Researcher: The target is a DUF1845 domain-containing protein from Gammaproteobacteria.

Target sequence: MENIEAEKPVNPARQELSRPVFTQKLTVNSLQAQRVVERSFSRVSRSLFSLEVILRIIGRKDAIDEVEKVITSSIKTVADDLDKTQTQLKTIMDSNGIDSVPAYTNPQIVEFEIFSPKTVQFIRLITKLDTLMGYVDTLWMNSELDNVQRATLTYEWQQRLNRLAARIIGIEKHARIAAYKEGKQQEVDAQAPAQTEDVELDEASEAGDTPLATLHAETEA

Starting binder: MKREKKAESPEVKAAILEYVNKAIAAGDPAKEILYGQLMANDLVNKLGESEDDAMDFVEDYHDLLN

Folding the sequences together gives this model.
Amino acid sequence: MENIEAEKPVNPARQELSRPVFTQKLTVNSLQAQRVVERSFSRVSRSLFSLEVILRIIGRKDAIDEVEKVITSSIKTVADDLDKTQTQLKTIMDSNGIDSVPAYTNPQIVEFEIFSPKTVQFIRLITKLDTLMGYVDTLWMNSELDNVQRATLTYEWQQRLNRLAARIIGIEKHARIAAYKEGKQQEVDAQAPAQTEDVELDEASEAGDTPLATLHAETEA
Amino acid sequence: MKREKKAESPEVKAAILEYVNKAIAAGDPAKEILYGQLMANDLVNKLGESEDDAMDFVEDYHDLLN
Repeated sequence: MENIEAEKPVNPARQELSRPVFTQKLTVNSLQAQRVVERSFSRVSRSLFSLEVILRIIGRKDAIDEVEKVITSSIKTVADDLDKTQTQLKTIMDSNGIDSVPAYTNPQIVEFEIFSPKTVQFIRLITKLDTLMGYVDTLWMNSELDNVQRATLTYEWQQRLNRLAARIIGIEKHARIAAYKEGKQQEVDAQAPAQTEDVELDEASEAGDTPLATLHAETEA
Repeated sequence: MKREKKAESPEVKAAILEYVNKAIAAGDPAKEILYGQLMANDLVNKLGESEDDAMDFVEDYHDLLN
């Protein structure tokens, strides 16, 4: 007696195509990396997937390849700058005989769902940020960075990843608008449904106008 | 309140027009996306604009193409 079990109800708002996914569990220690995950990861991951779909619907292969190269180059630039900063801080740690980083009191185990290769590249940025925050906190605890330096470095690097995410989300927004103008709305909506929230640059712009260093200055008075 | 958009300098306006003309000449929706992002890079790296302002100017670029 096959097929006796009733089918589970399908949420109509979540009628999705069968898509391949990898799952990766990682521990995220620093508050700043946890904030990037909370604010940006789901949105940028969906935009990276949606872009692969939308560009193939509207673009010629050579133009698609060029757009993808700009996105990859933007990610690589942030990755290279993270690596460079990590190396600089690690050199200071070594010069001062500091060879350990602190533990964190509330590490988070995050299960990343990976729908596209560029999602892996963004997860690596989160991991690199987490390592960098460990070095910043280490140097701060060893009095090699003061409170203002620590606050500035942690805020600016957190926002660097959030701004990259916002840029990628903005690219996806305009690719979708272009597809709609080409009369491809039904095809796009079927394969890459729009996100439920607007994640344009406004959040990144507001964060850039109120630096964390200003907030920390109040606590020192 | 929304962040206030910075006014376009003559140099920014010239860059926008240059990239609008490139996008029109290409006639490919994916190239419209590409040229907006290349323009943003030039605004930041060559004209010293903030990344946030450059993204606002990318919106102006797209508006002219609509």

Modeller: All structures and binding effects here are computed predictions, not laboratory measurements.

Researcher: His62, in the binder's third helix, rests against target His174. Is His62→Ala neutral for binding?

Modeller: No, it is predicted to be very detrimental, so the parent sequence stays. The candidate has no reliable bound pose. Alanine's methyl group is probably too small to replace the ring against His174.

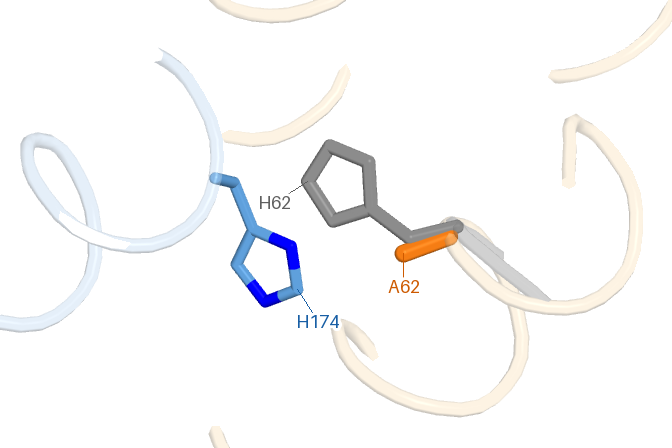
His62→Ala overlaid on the parent's pose near target His174, with the old side chain gray, the new one orange and target residues blue. These views use one predicted model apiece and draw its polar contacts as dashes; the text goes by what most predictions agree on, which may be fewer bonds.

Researcher: Binder Met1, in the N-terminal loop, only grazes target Glu206. Would Met1→Phe bind any differently from the parent sequence?

Modeller: Yes, more strongly in the prediction, and this candidate becomes the parent sequence. Phe1 makes no lasting contact with the target, so the contacts don't explain the gain.

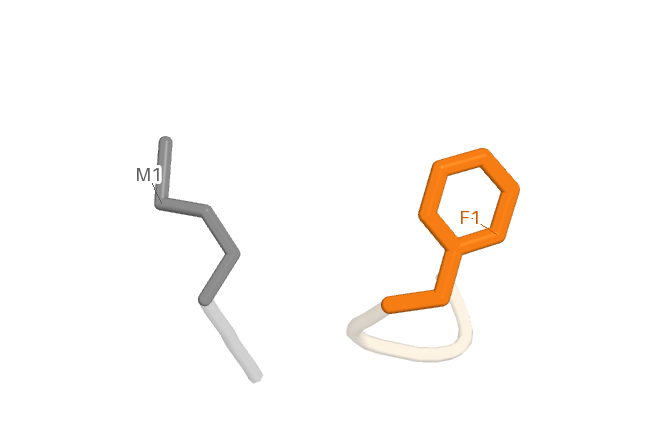
Met1→Phe, with the old binder overlaid on the new pose and no target residue near enough to draw.

Researcher: Binder Glu51, in helix 3, forms salt bridges with target Arg160 and Arg163. What is the impact of Glu51→Asp on binding strength?

Modeller: Predicted strength decreases sharply. Asp51 lies against Arg163 and still pairs with it, but the Arg160 bridge is gone. Aspartate keeps the charge on a side chain one carbon shorter, which suggests that reach matters here.

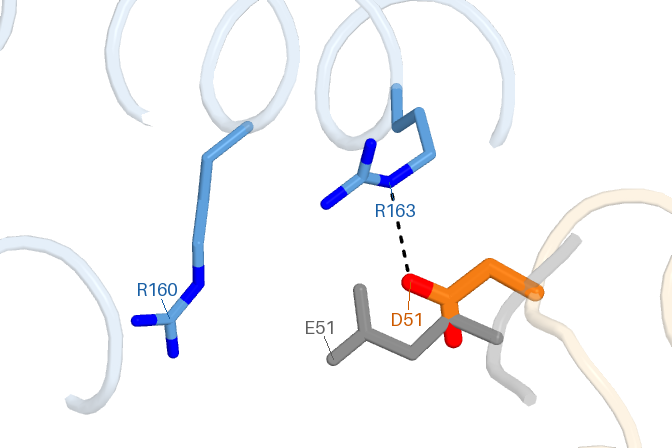
Glu51→Asp beside target Arg160 and Arg163.

Researcher: Next along the binder, Asp52 also pairs with target Arg163. Is it true that Asp52→Asn would impair recognition?

Modeller: Not true; modelled recognition stays about steady, and the parent sequence keeps aspartate. Neutral Asn52 loses the salt bridge but sits against Arg163, so this charge seems dispensable.

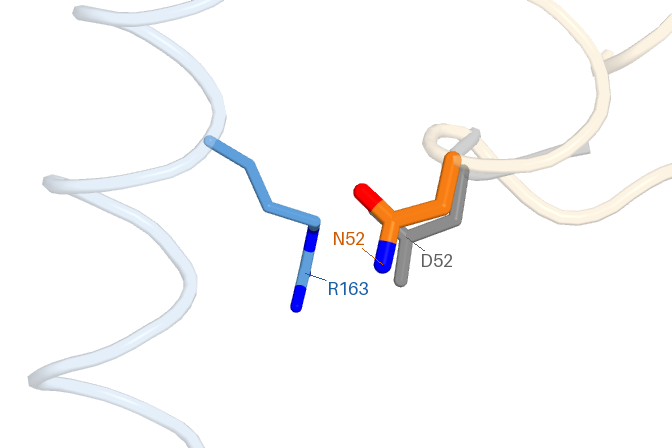
Asp52→Asn beside target Arg163.

Researcher: Back to binder His62 and its contact with target His174. Should His62→Gln count as a gain-of-binding mutation?

Modeller: No, it is predicted to lose binding heavily, and no trustworthy pose emerges. Glutamine can mimic some of histidine's hydrogen bonding but lacks its flat ring, which may be what His174 needs.

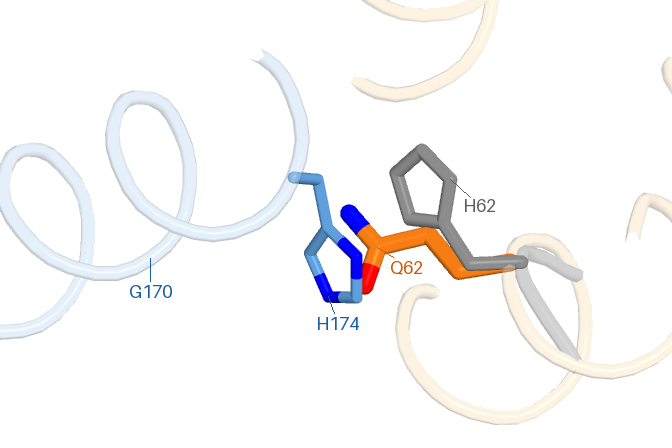
His62→Gln overlaid on the parent's pose near target Gly170 and His174.

Researcher: Glu51→Ser puts a small hydroxyl side chain where the binder bridges target Arg160 and Arg163. Is that a neutral change?

Modeller: No, the computed effect is severely detrimental, and the binder's placement becomes uncertain. Serine has neither glutamate's charge nor its length. Taken with the aspartate result, this points to a need for a long acidic side chain.

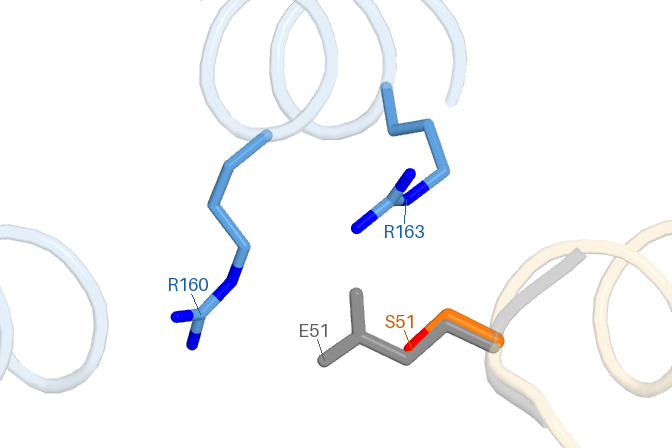
Glu51→Ser overlaid on the parent's pose near target Arg160 and Arg163.

Researcher: Binder Glu59, in helix 3, forms a salt bridge with target Lys173, and both touches and hydrogen-bonds to His174. Would Glu59→Gln make the binder hold on any differently?

Modeller: Yes, it is expected to bind far more weakly, with no dependable pose. Glutamine is about the same size and can still hydrogen-bond, so the missing negative charge is the likely cause.

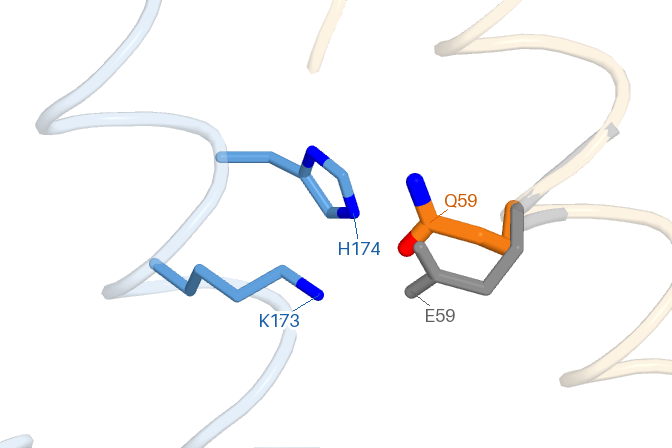
Glu59→Gln overlaid on the parent's pose near target Lys173 and His174.

Researcher: In binder helix 2, Gln37 lies against target Val70 and Ile171 and hydrogen-bonds to Arg167, including through the backbone. How does Gln37→Tyr affect binding strength?

Modeller: It decreases greatly in the prediction, so glutamine stays. The candidate cannot be placed with confidence. A rigid, bulky ring probably crowds this spot and cannot reproduce the amide's hydrogen bonds.

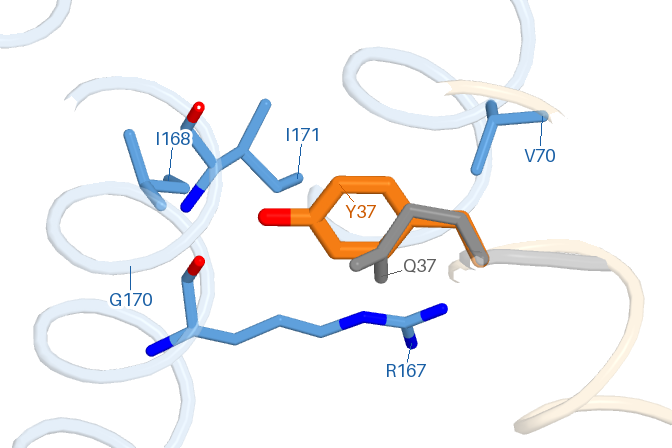
Gln37→Tyr overlaid on the parent's pose among target residues including Val70, Arg167 and Ile171.

Researcher: Suppose I say that His62→Tyr, again changing the binder residue that leans on target His174, would impair recognition. True?

Modeller: Not true; recognition is predicted to improve, and Tyr62 joins Phe1 in the parent sequence. Tyrosine keeps the His174 contact, although binder Ile33 loses touch with target Val67 and binder Glu59 loses its bridge to Lys173. Since alanine and glutamine both fare badly, an aromatic ring seems to be the requirement, and a larger one may cover His174 better.

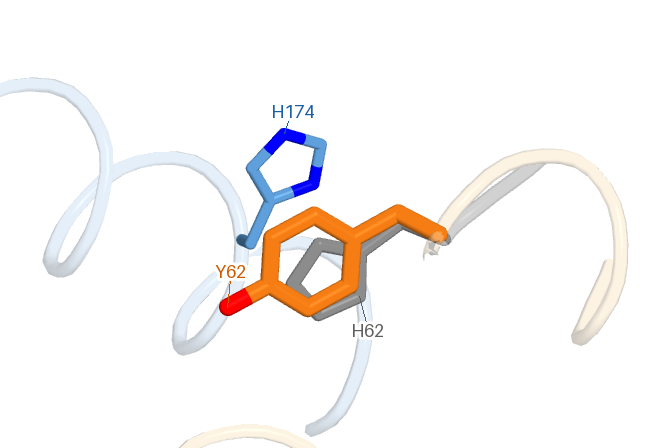
His62→Tyr beside target His174.

Researcher: With binder Tyr62 now against target His174, is Tyr62→Ala a gain-of-binding mutation?

Modeller: No, the predicted loss is large, and tyrosine stays. Once again alanine leaves no credible bound pose, which strengthens the case for a ring here.

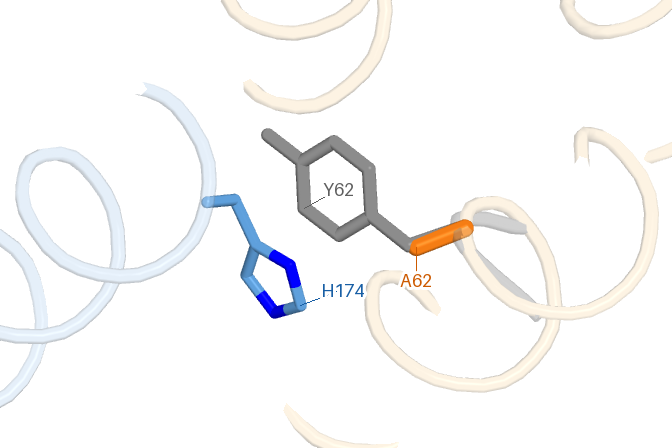
Tyr62→Ala overlaid on the parent's pose near target His174.

Researcher: Binder Ala40, in helix 2, scarcely reaches target Arg167. Is Ala40→Phe neutral as far as binding goes?

Modeller: No, it is predicted to be beneficial, and it enters the parent sequence. Phe40 lies against Arg167, and an aromatic face suits arginine's flat, positive end, which may explain the gain. Elsewhere, binder Asp28 gains a salt bridge to target Arg60, binder Met55 meets Arg163, and binder Glu59 regains Lys173. The backbone hydrogen bond between binder Gln37 and Arg167 is lost.

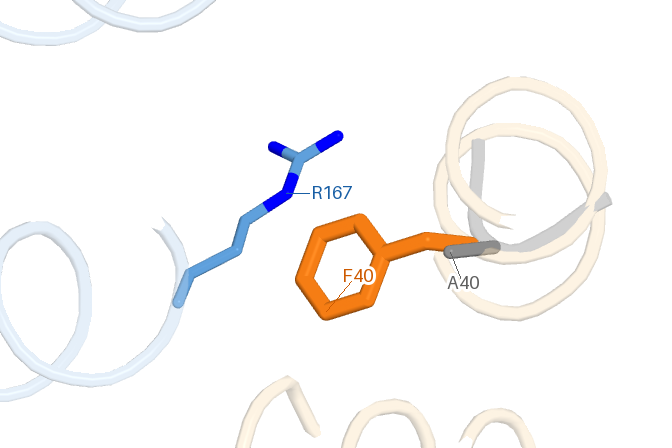
Ala40→Phe beside target Arg167.

Researcher: Binder Pro29, early in helix 2, nestles against target Ile58 and Glu182. Would Pro29→Leu bind any differently from the parent sequence?

Modeller: Yes, more weakly as modelled, so proline stays. Leu29 keeps both contacts and adds target Ala178, so lost contacts are not the explanation. Proline's rigidity may help define the start of the helix.

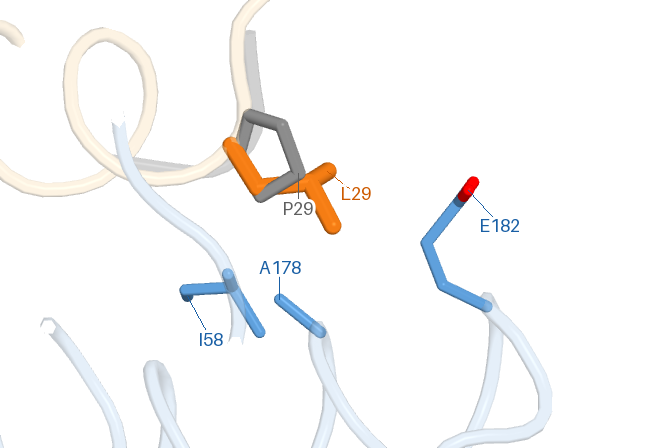
Pro29→Leu beside target Ile58, Ala178 and Glu182.

Researcher: Binder Leu34, in the same helix, contacts target Glu66 and Val67. What does Leu34→Met do to binding strength?

Modeller: Predicted strength decreases, and leucine is kept. Met34 touches Glu66 but no longer Val67, while binder Lys31 switches its salt bridge from target Glu66 to Asp62. Branched leucine probably fits against the valine better than slender, flexible methionine.

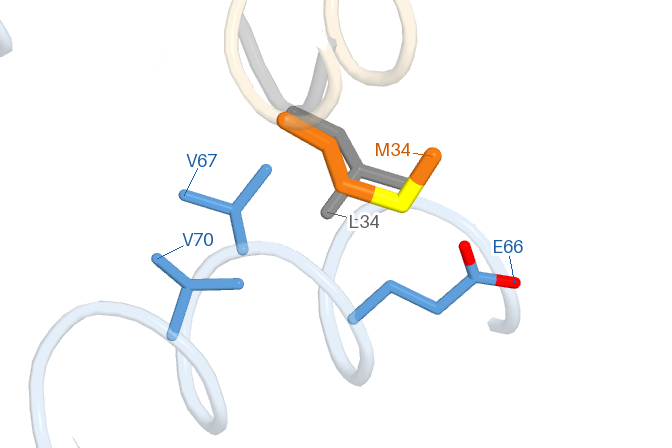
Leu34→Met beside target Glu66, Val67 and Val70.

Researcher: Binder Asn41, also in helix 2, hydrogen-bonds to target Arg167. Is it true that Asn41→Asp would impair recognition?

Modeller: Not true; computed recognition holds roughly steady, and the parent sequence is unchanged. Asp41 forms a salt bridge with Arg167, but the one between binder Asp28 and target Arg60 disappears. The gain and loss may offset each other.

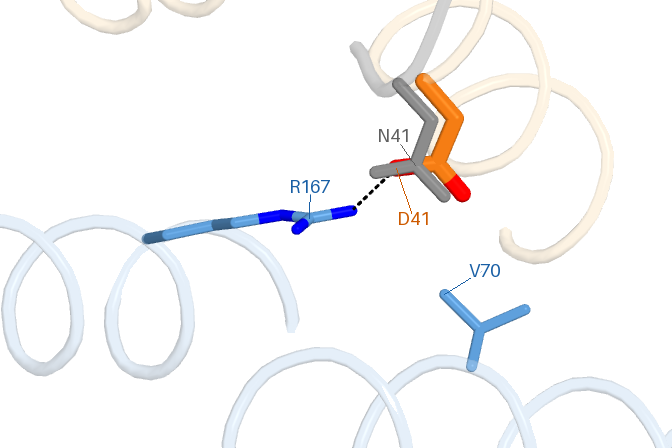
Asn41→Asp beside target Val70 and Arg167.

Researcher: Binder Asp52 now both rests on target Arg163 and pairs with its charge. Should Asp52→Glu be considered a gain-of-binding mutation?

Modeller: No, it is about neutral in the prediction and is not adopted. Glu52 keeps both interactions, suggesting that either length fits. Binder Asn41, Met55 and Glu59 lose their respective links to target Arg167, Arg163 and Lys173, at little apparent cost.

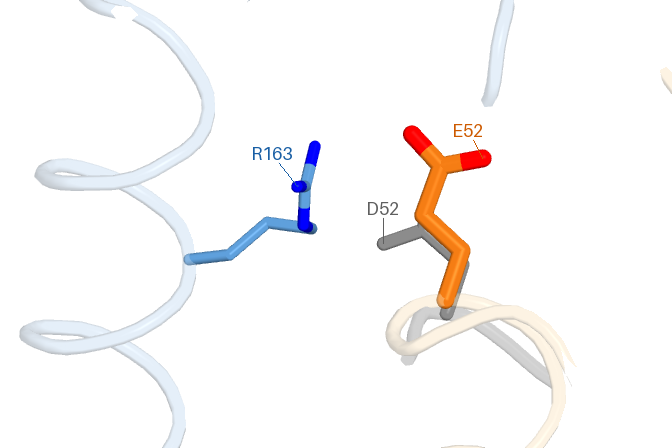
Asp52→Glu beside target Arg163.

Researcher: Asp52→Asn removes the binder's charge from that same contact with target Arg163. Is it neutral in the present parent sequence?

Modeller: Yes, it is predicted to be essentially neutral, and aspartate stays. Asn52 only brushes Arg163 this time, so the interface seems to depend little on this contact.

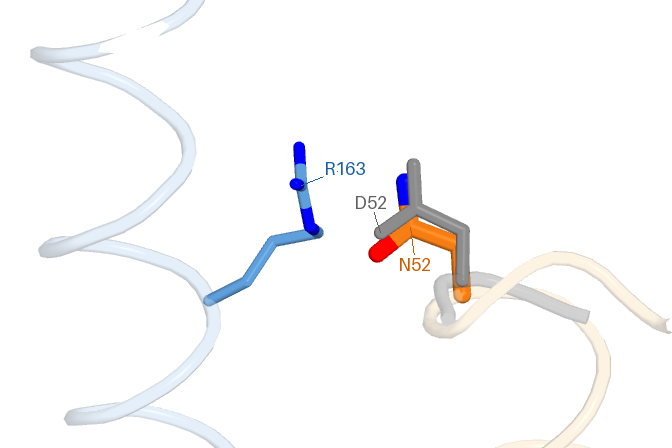
Asp52→Asn next to target Arg163.

Researcher: Binder Phe40 sits against target Arg167. Would Phe40→Trp leave the binder binding any differently?

Modeller: No, modelled binding is much the same, and phenylalanine remains. Trp40 still covers Arg167, while binder Met55 loses target Arg163 and binder Glu59 loses its Lys173 bridge. A single ring appears to be enough.

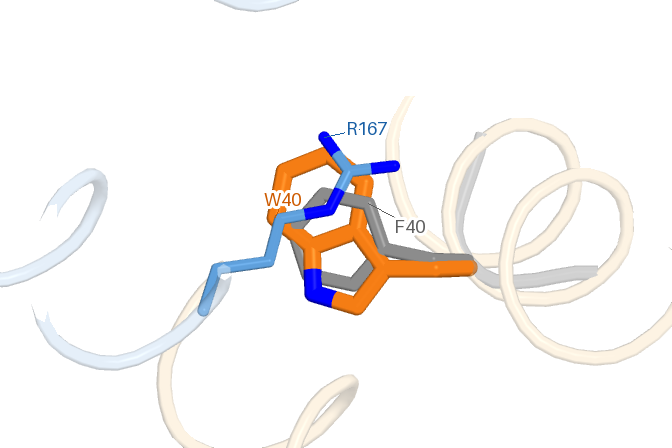
Phe40→Trp beside target Arg167.

Researcher: Which candidate is best overall?

Modeller: The one carrying Met1→Phe/Ala40→Phe/His62→Tyr. It is predicted to bind far better than the starting binder, and its interface is modelled with confidence.

Final sequence: FKREKKAESPEVKAAILEYVNKAIAAGDPAKEILYGQLMFNDLVNKLGESEDDAMDFVEDYYDLLN

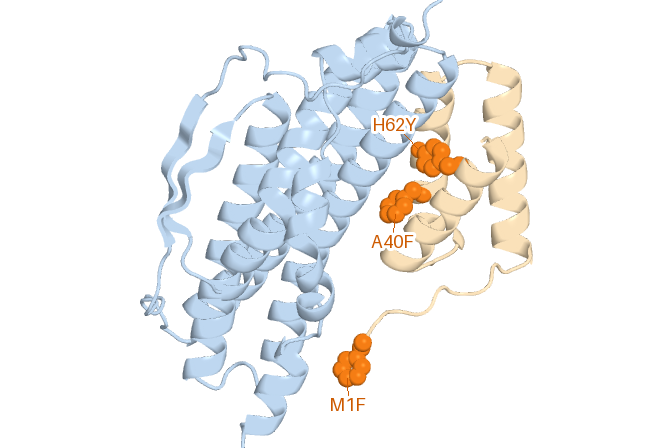
The whole final complex, with the target pale blue, the binder pale orange and the side chains of Met1→Phe/Ala40→Phe/His62→Tyr as orange spheres.

Researcher: What does this target want from a binder?

Modeller: The predictions favor two helices that bring nonpolar, aromatic and acidic side chains to a largely helical site rich in arginine and lysine. On binder helix 2, they favor rigid Pro29 against target Ile58 and Glu182, branched Leu34 against Val67, and the Gln37 amide hydrogen-bonding to Arg167. Phenylalanine or tryptophan at binder position 40 suits that same arginine, while position 41 accepts asparagine or aspartate.

On binder helix 3, they favor an aromatic ring at position 62 against target His174, with tyrosine the best of those tried, and a charged Glu59 beside target Lys173 and His174. They also favor keeping binder Glu51, although that evidence comes from an earlier parent sequence and its salt bridges are absent from the final interface. Binder position 52 tolerates aspartate, glutamate or asparagine, and Phe1 helps for no evident structural reason.

In the binder, the predictions argue most strongly against removing the ring at 62, shortening Glu51, neutralizing Glu59 or putting tyrosine at 37. They also disfavor methionine at 34 and leucine at 29, even though that leucine touches more of the target.